Biochemist: The site on this DUF1311 domain-containing protein from Burkholderiaceae is mostly helical, with tyrosines and small hydrophobic residues among arginines and amides. How does a minibinder cover the greasy parts while satisfying the polar ones?

Target: MRTAIGLLGLLTAHAALADDQSSYDDCMLAGLRDARSEVASNYIQRSCYALYRNGELLLPRERAYHECILQNMPGAREPSAISRIAQICSRRGQM

Starting binder: MISAKEIAEKLREKLREKYGDVELQSYDYLFDPREDANYPEGVAPLMAAFEYDENGKEKVLLANVFFKNNVVYVYNDNEEAEVLKLDEVLQ

Predicted starting complex, target first:
């Protein structure tokens, strides 16, 4: 009767998917907690998606860009500061 | 097929109509090759940052491009969003 236990196995698979979702959610909570603007929030959410929902497809330089965003974008308030952080992270992602 | 850089440049040209001289500062395209990829709400496939001068003061425009929805959200220095149709930006 492994088919009935297979339903339990599907529940286990759902828990594994929840772990992937959990990493994304943790990233979102950590980053958005200190977001000071909607645009900064957009950068943070985008980088969380890239690293934790799409990370296996990232080149090392792309990963470096998104890590730079997550490290530096929280707490940024001024649009000019946000733009400058994005520029700096973009340069870092090229190398 | 149009590249992310060309989209950002066409957006720059569209924004010049309202803001004058606009410089493209950065853009970034988040490619997801999965056939059923659906970017979550708040995750724009393409983002671009622009600078312009207003009365001697540097100002920024931050754009979020959503291909599926045919829309661009452009946030100004006051975080007010302007909505553009992507088809109209691209011609």
């Amino acid at each position: 009767m492994r088919t009935a236990i297979g339903l339990l196995g599907l529940l286990t698979a759902h828990a594994a998917l929840a772990d992937d979702q959990s990493s994304y959610d943790d990233c979102m909570l950590a980053g958005l907690r200190d977001a000071r603007s909607e645009v900064a929030s957009n950068y943070i959410q985008r980088s969380c998606y890239a690293l934790y929902r799409n990370g296996e497809l990232l080149l090392p330089r792309e990963r470096a860009y998104h890590e730079c965003i997550l490290q530096n974008m929280p707490g940024a308030r001024e649009p000019s500061a946000i733009s400058r952080i994005a520029q700096i992270c973009s340069r870092r992602g090229q190398m | 097929m149009i590249s992310a850089k060309e989209i950002a440049e066409k957006l720059r040209e569209k924004l010049r109509e309202k803001y004058g001289d606009v410089e493209l500062q950065s853009y970034d395209y988040l490619f997801d090759p999965r056939e059923d990829a659906n970017y979550p709400e708040g995750v724009a496939p393409l983002m671009a940052a622009f600078e312009y001068d207003e009365n001697g003061k540097e100002k920024v425009l931050l754009a979020n491009v959503f291909f599926k929805n045919n829309v661009v959200y452009v946030y100004n220095d006051n975080e007010e969003a302007e909505v553009l149709k992507l088809d109209e930006v691209l011609q």

Structural biologist: We can compare variants, each against its parent, the best design so far. All structures and outcomes here are computed, and none is confirmed by experiment.

Biochemist: Take S to H at position 26, V to I at 43 and A to N at 49.

Structural biologist: Binder S26 grazes target A86, Q87 and S90, V43 lies against target Q45 and R46, and A49 meets target S83. The variant is expected to enhance affinity greatly and becomes the parent. H26 also brushes target Y43 and Y65, I43 keeps valine's partners, and N49 hydrogen-bonds to target Y43. That bond may help, but no swap is tested alone.

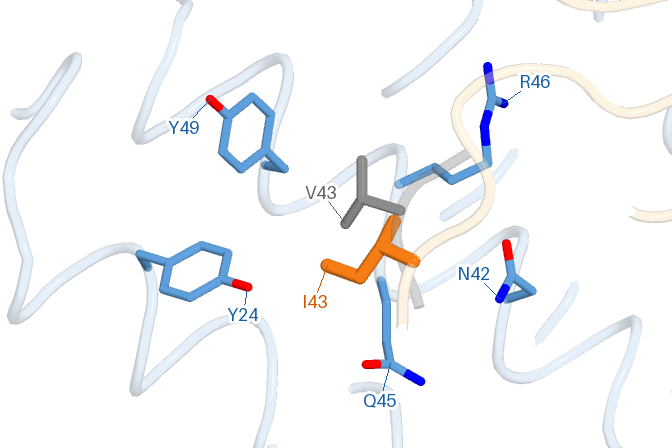
V to I at position 43 near target Q45, R46 and Y49, with the old side chain gray, the new one orange and target residues blue. Dashes in these pictures mark polar contacts in a single prediction; the description keeps to bonds found in a majority of the models.

Biochemist: What about D to L at 28 with Y to W at 39?

Structural biologist: Binder D28 forms a salt bridge with target R46 and a hydrogen bond with target Y65, while loop residue Y39 rests on target Y49. This is a much poorer predicted binder. Both replacements keep those neighbors, but leucine offers neither charge nor side-chain hydrogen bonds, a plausible cost.

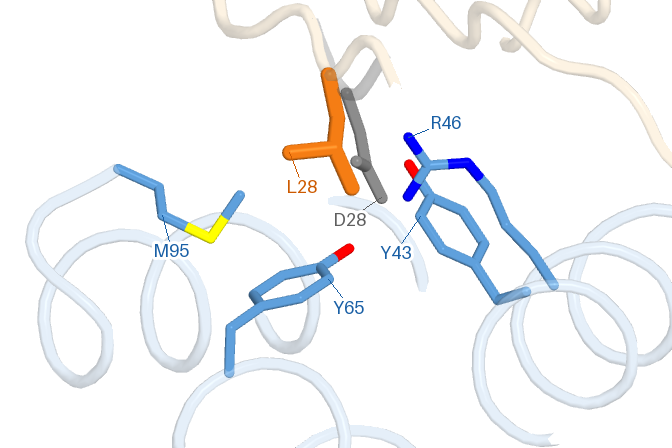
D to L at position 28, with target Y43, R46 and Y65.

Biochemist: And D to N at 28, A to E at 44 and F to W at 66?

Structural biologist: Binder D28 holds that salt bridge, the A44 backbone bonds to target N42 and R46, and F66 skims target N42. The combination is computed to be strongly unfavorable. No reliable binding arrangement emerges, so contacts cannot identify the cause.

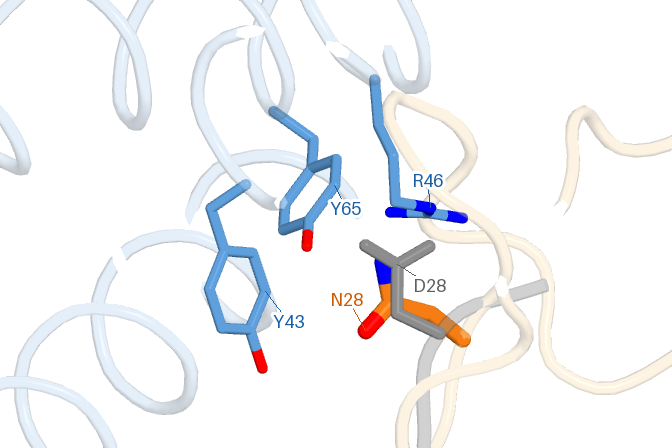
D to N at position 28, laid onto the parent's pose beside target Y43, R46 and Y65.

Biochemist: How about Q to V at 25 and D to S at 87?

Structural biologist: Binder Q25 only grazes target Q87, and binder D87, on a helix, has no lasting target contact. The pair is computed to be favorable and is carried forward. V25 settles against target Q87, H26 gains target A86, and S87 stays out of contact. Valine suits a strand, though either swap could be responsible.

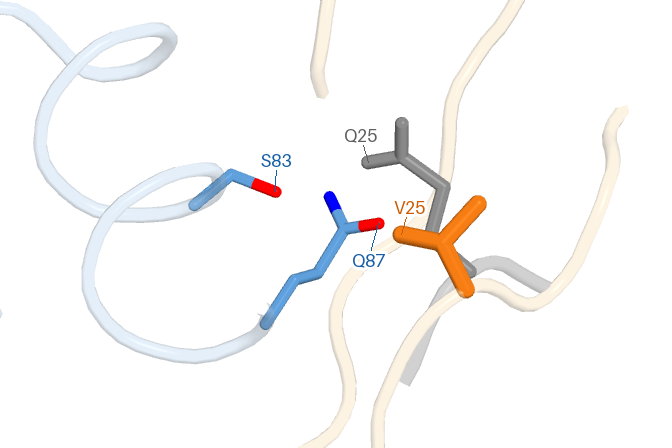
Q to V at position 25, with target S83 and Q87.

Biochemist: Consider D to E at 28, F to M at 31 and G to V at 42.

Structural biologist: Binder D28 links target R46 and Y65, F31 touches target Y49, and the G42 backbone bonds to target N42. These swaps are expected to reduce affinity. M31 and V42 retain their contacts, while E28 keeps the salt bridge but loses the bond to target Y65. Length may matter here as well as charge.

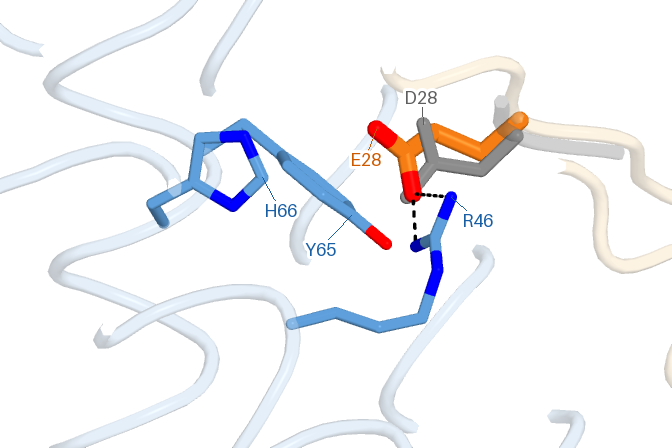
D to E at position 28, with target R46, Y65 and H66.

Biochemist: What follows from F to Y at 31 and L to R at 62?

Structural biologist: Binder F31 touches target Y49, and L62, on a strand, nestles among target V39, P79, I82 and S83. The result is a far poorer predicted binder, with no trustworthy placement on the target. I suspect the charge brought into a largely hydrophobic patch, but cannot clear the tyrosine.

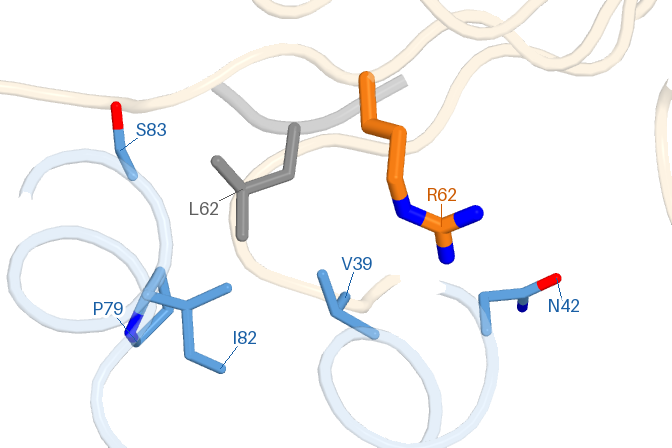
L to R at position 62, with target V39, P79, I82 and S83.

Biochemist: And H to F at 26, L to N at 62 and D to L at 77?

Structural biologist: Binder H26 contacts target Y65 and A86, L62 covers the hydrophobic patch, and D77 lies near a like charge. Together the swaps are expected to reduce affinity sharply. F26 trades target Y65 for Y43, L77 brushes target P79, and N62 keeps only target V39. A shrunken hydrophobic contact is one likely cost.

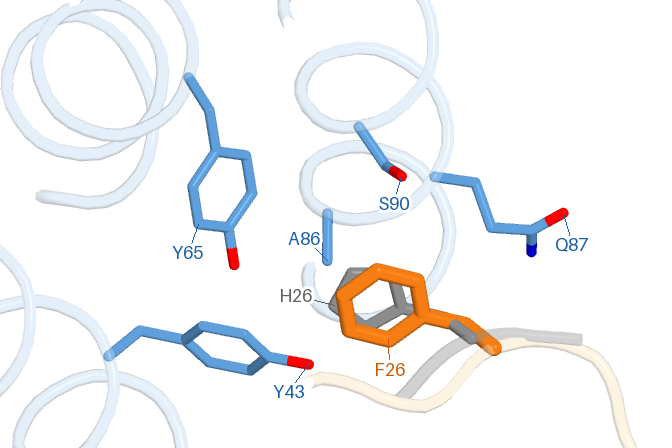
H to F at position 26, with target Y43, Y65 and A86.

Biochemist: What of L to F at 30 with A to M at 44?

Structural biologist: In the binder's loop, L30 leans on target R46, and the A44 backbone bonds to target N42 and R46. This variant is computed to be highly unfavorable. F30 moves to target Y49, A50 and N54, while M44 touches target R46 and Y49 without those backbone bonds. The added bulk may unseat the loop.

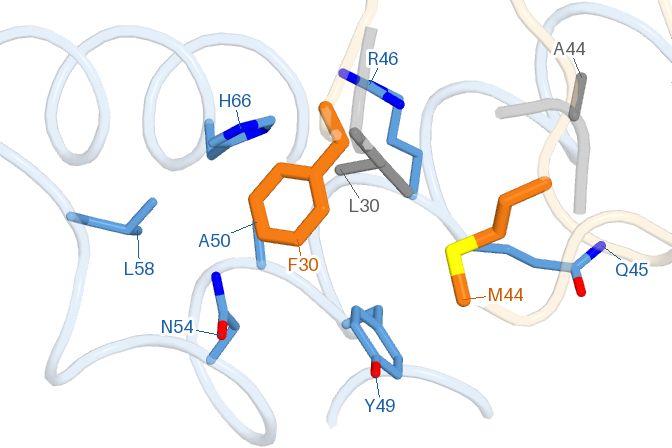
L to F at position 30 and A to M at 44, with target R46, Y49, A50 and N54.

Biochemist: Suppose we make V to T at 25.

Structural biologist: Binder V25 sits against target Q87. Predicted affinity is essentially unchanged, and valine stays. T25 only skims target S83 and Q87, so close contact here seems dispensable; the similar branched shape may suffice.

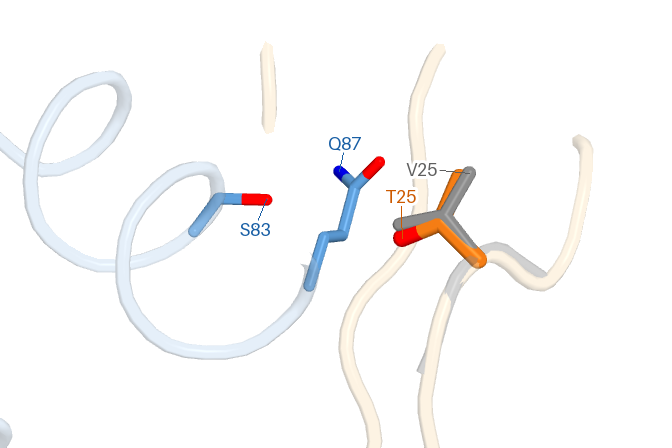
V to T at position 25, with target S83 and Q87.

Biochemist: How do L to N at 30, L to V at 46 and E to L at 51 fare?

Structural biologist: Binder L30 leans on target R46, L46 has no persistent partner, and E51 grazes target Q87. They make a much poorer predicted binder. N30 shifts to target Y49, V46 brushes target R46, and L51 meets target S83. Binder I43 also loses target R46, so a rearranged loop may again be the trouble.

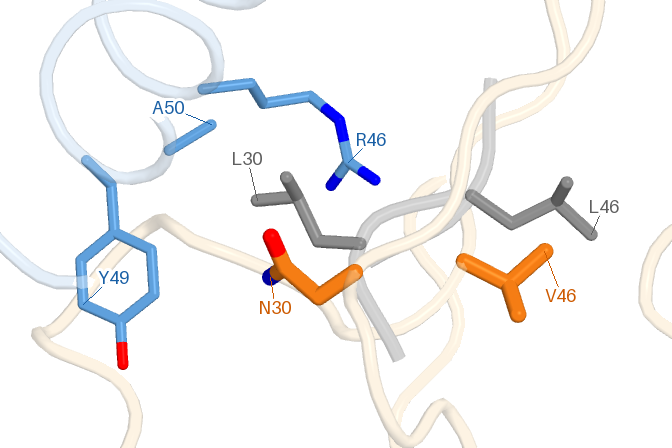
L to N at position 30 and L to V at 46, with target R46, Y49 and A50.

Biochemist: And Y to G at 29?

Structural biologist: Binder Y29, in the loop, makes only glancing contact with target R46. The swap is expected to enhance affinity and joins the parent. G29 is just as peripheral, but binder H26, Y39 and N64 gain contact with target Y43, Y49 and N42, respectively. The backbones of binder D28 and A44 lose their bonds to target R46. Glycine's flexibility perhaps lets the loop resettle.

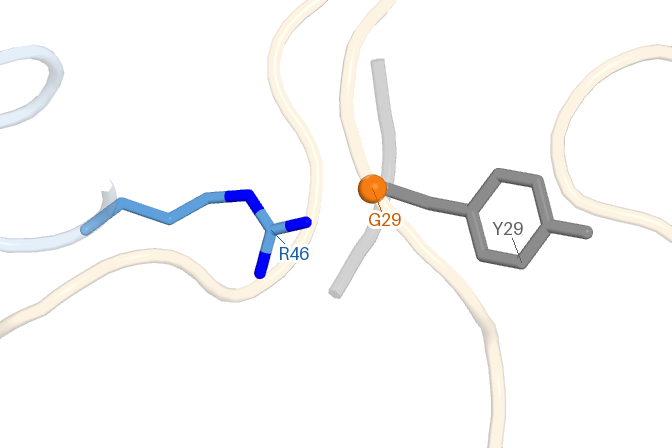
Y to G at position 29, with target R46.

Biochemist: Take P to S at 40, G to Q at 42 and N to R at 64.

Structural biologist: Binder P40 rests on target Y49, G42 grazes target N42, and N64 lies against that same asparagine. The set is computed to be unfavorable. R64 gains a salt bridge to target E38 and the Q42 backbone bonds to target N42, but S40 loses contact, and binder E79 loses its bridge to target R77. Those losses may outweigh the gains.

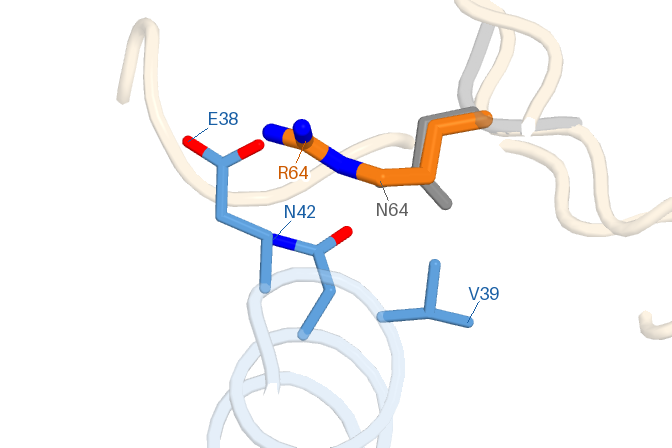
N to R at position 64, with target E38, V39 and N42.

Biochemist: What does I to K at 43 do?

Structural biologist: Binder I43 lies against target Q45 and R46. Lysine is expected to reduce affinity greatly. K43 hydrogen-bonds to target Q45 but leaves R46, and the binder shifts, costing H26 its bond to target Y65. A positive charge probably sits badly beside that arginine.

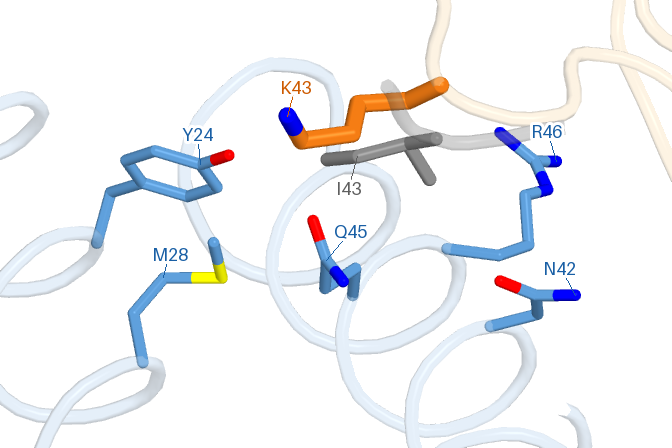
I to K at position 43, with target N42, Q45 and R46.

Biochemist: And I to V at 43, P to D at 45 and L to F at 62?

Structural biologist: Binder I43 touches target Q45 and R46, P45 skims target R46, and L62 covers target V39, P79 and I82. This is a poorer predicted binder. V43 keeps its partners, the D45 backbone bonds to target R46, and F62 adds target S83. Some contacts elsewhere disappear, but the balance gives no clear explanation.

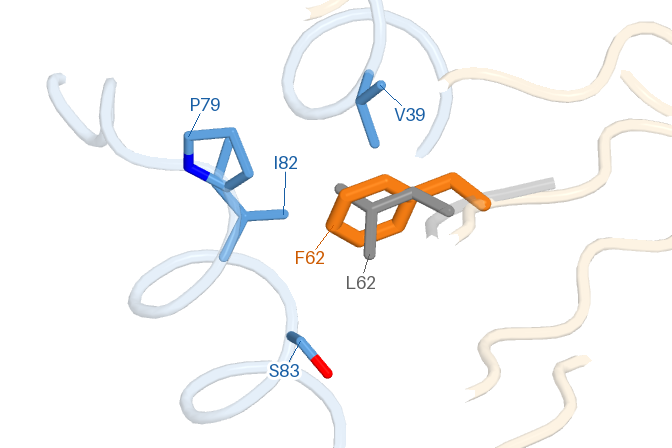
L to F at position 62, with target V39, P79, I82 and S83.

Biochemist: What about Y to D at 39?

Structural biologist: Binder Y39 rests on target Y49. The swap is computed to be strongly unfavorable. D39 still touches that ring, but binder P40 loses it, I43 loses target R46, and A44 loses its bond to target N42. The tyrosine likely helps position the whole loop.

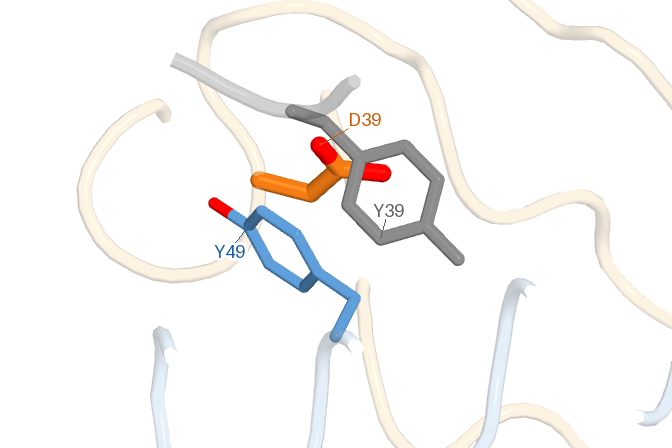
Y to D at position 39 beside target Y49, with the parent laid onto the new pose.

Biochemist: Consider Y to R at 39, E to R at 51 and L to F at 62.

Structural biologist: Binder Y39 meets target Y49, E51 hydrogen-bonds to target Q87, and L62 covers the hydrophobic patch. These are expected to reduce affinity. R39 and R51 keep those partners and F62 adds target Y43 and S83, but R51 lies near target R84. Repulsion may contribute, though the swaps are inseparable.

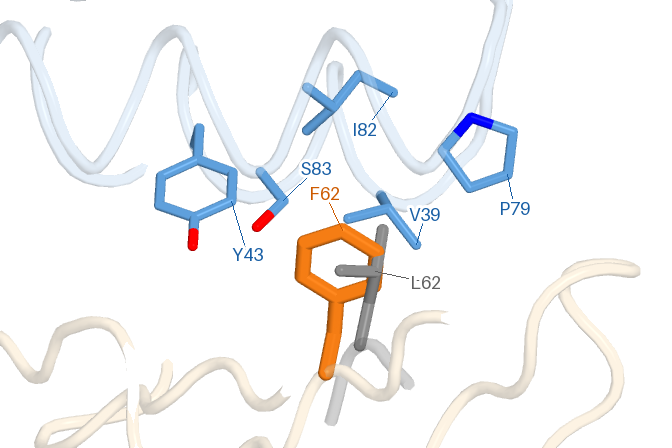
L to F at position 62, with target V39, Y43, P79, I82 and S83.

Biochemist: Which design comes out best overall?

Structural biologist: The one carrying V25, H26, G29, I43, N49 and S87. It is a far better predicted binder than the start, with a confidently modelled interface.

Final binder: MISAKEIAEKLREKLREKYGDVELVHYDGLFDPREDANYPEGIAPLMANFEYDENGKEKVLLANVFFKNNVVYVYNDNEEAEVLKLSEVLQ

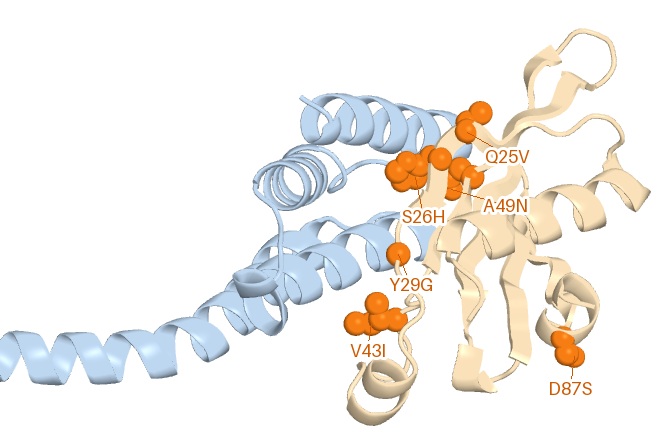
The final complex, with the target pale blue, the binder pale orange and side chains that differ from the start as orange spheres.

Biochemist: So what does this target want?

Structural biologist: The predictions favor aspartate at binder position 28, linking target R46 and Y65, with H26 also bonding to target Y65 and N49 to target Y43. Nonpolar side chains supply the cover: binder I43 and M47 against target R46, V60 and L62 around target P79, and Y39 and P40 on target Y49. Position 29 favors glycine over tyrosine, and 25 accepts valine or threonine.

The clearest things to avoid are lysine at binder position 43 and aspartate at 39, each tested alone. Replacing binder D28, L30 or L62, or enlarging A44, also looks unfavorable, though always alongside other swaps. An extra hydrogen bond or salt bridge does not ensure higher predicted affinity when existing contacts are lost to make it.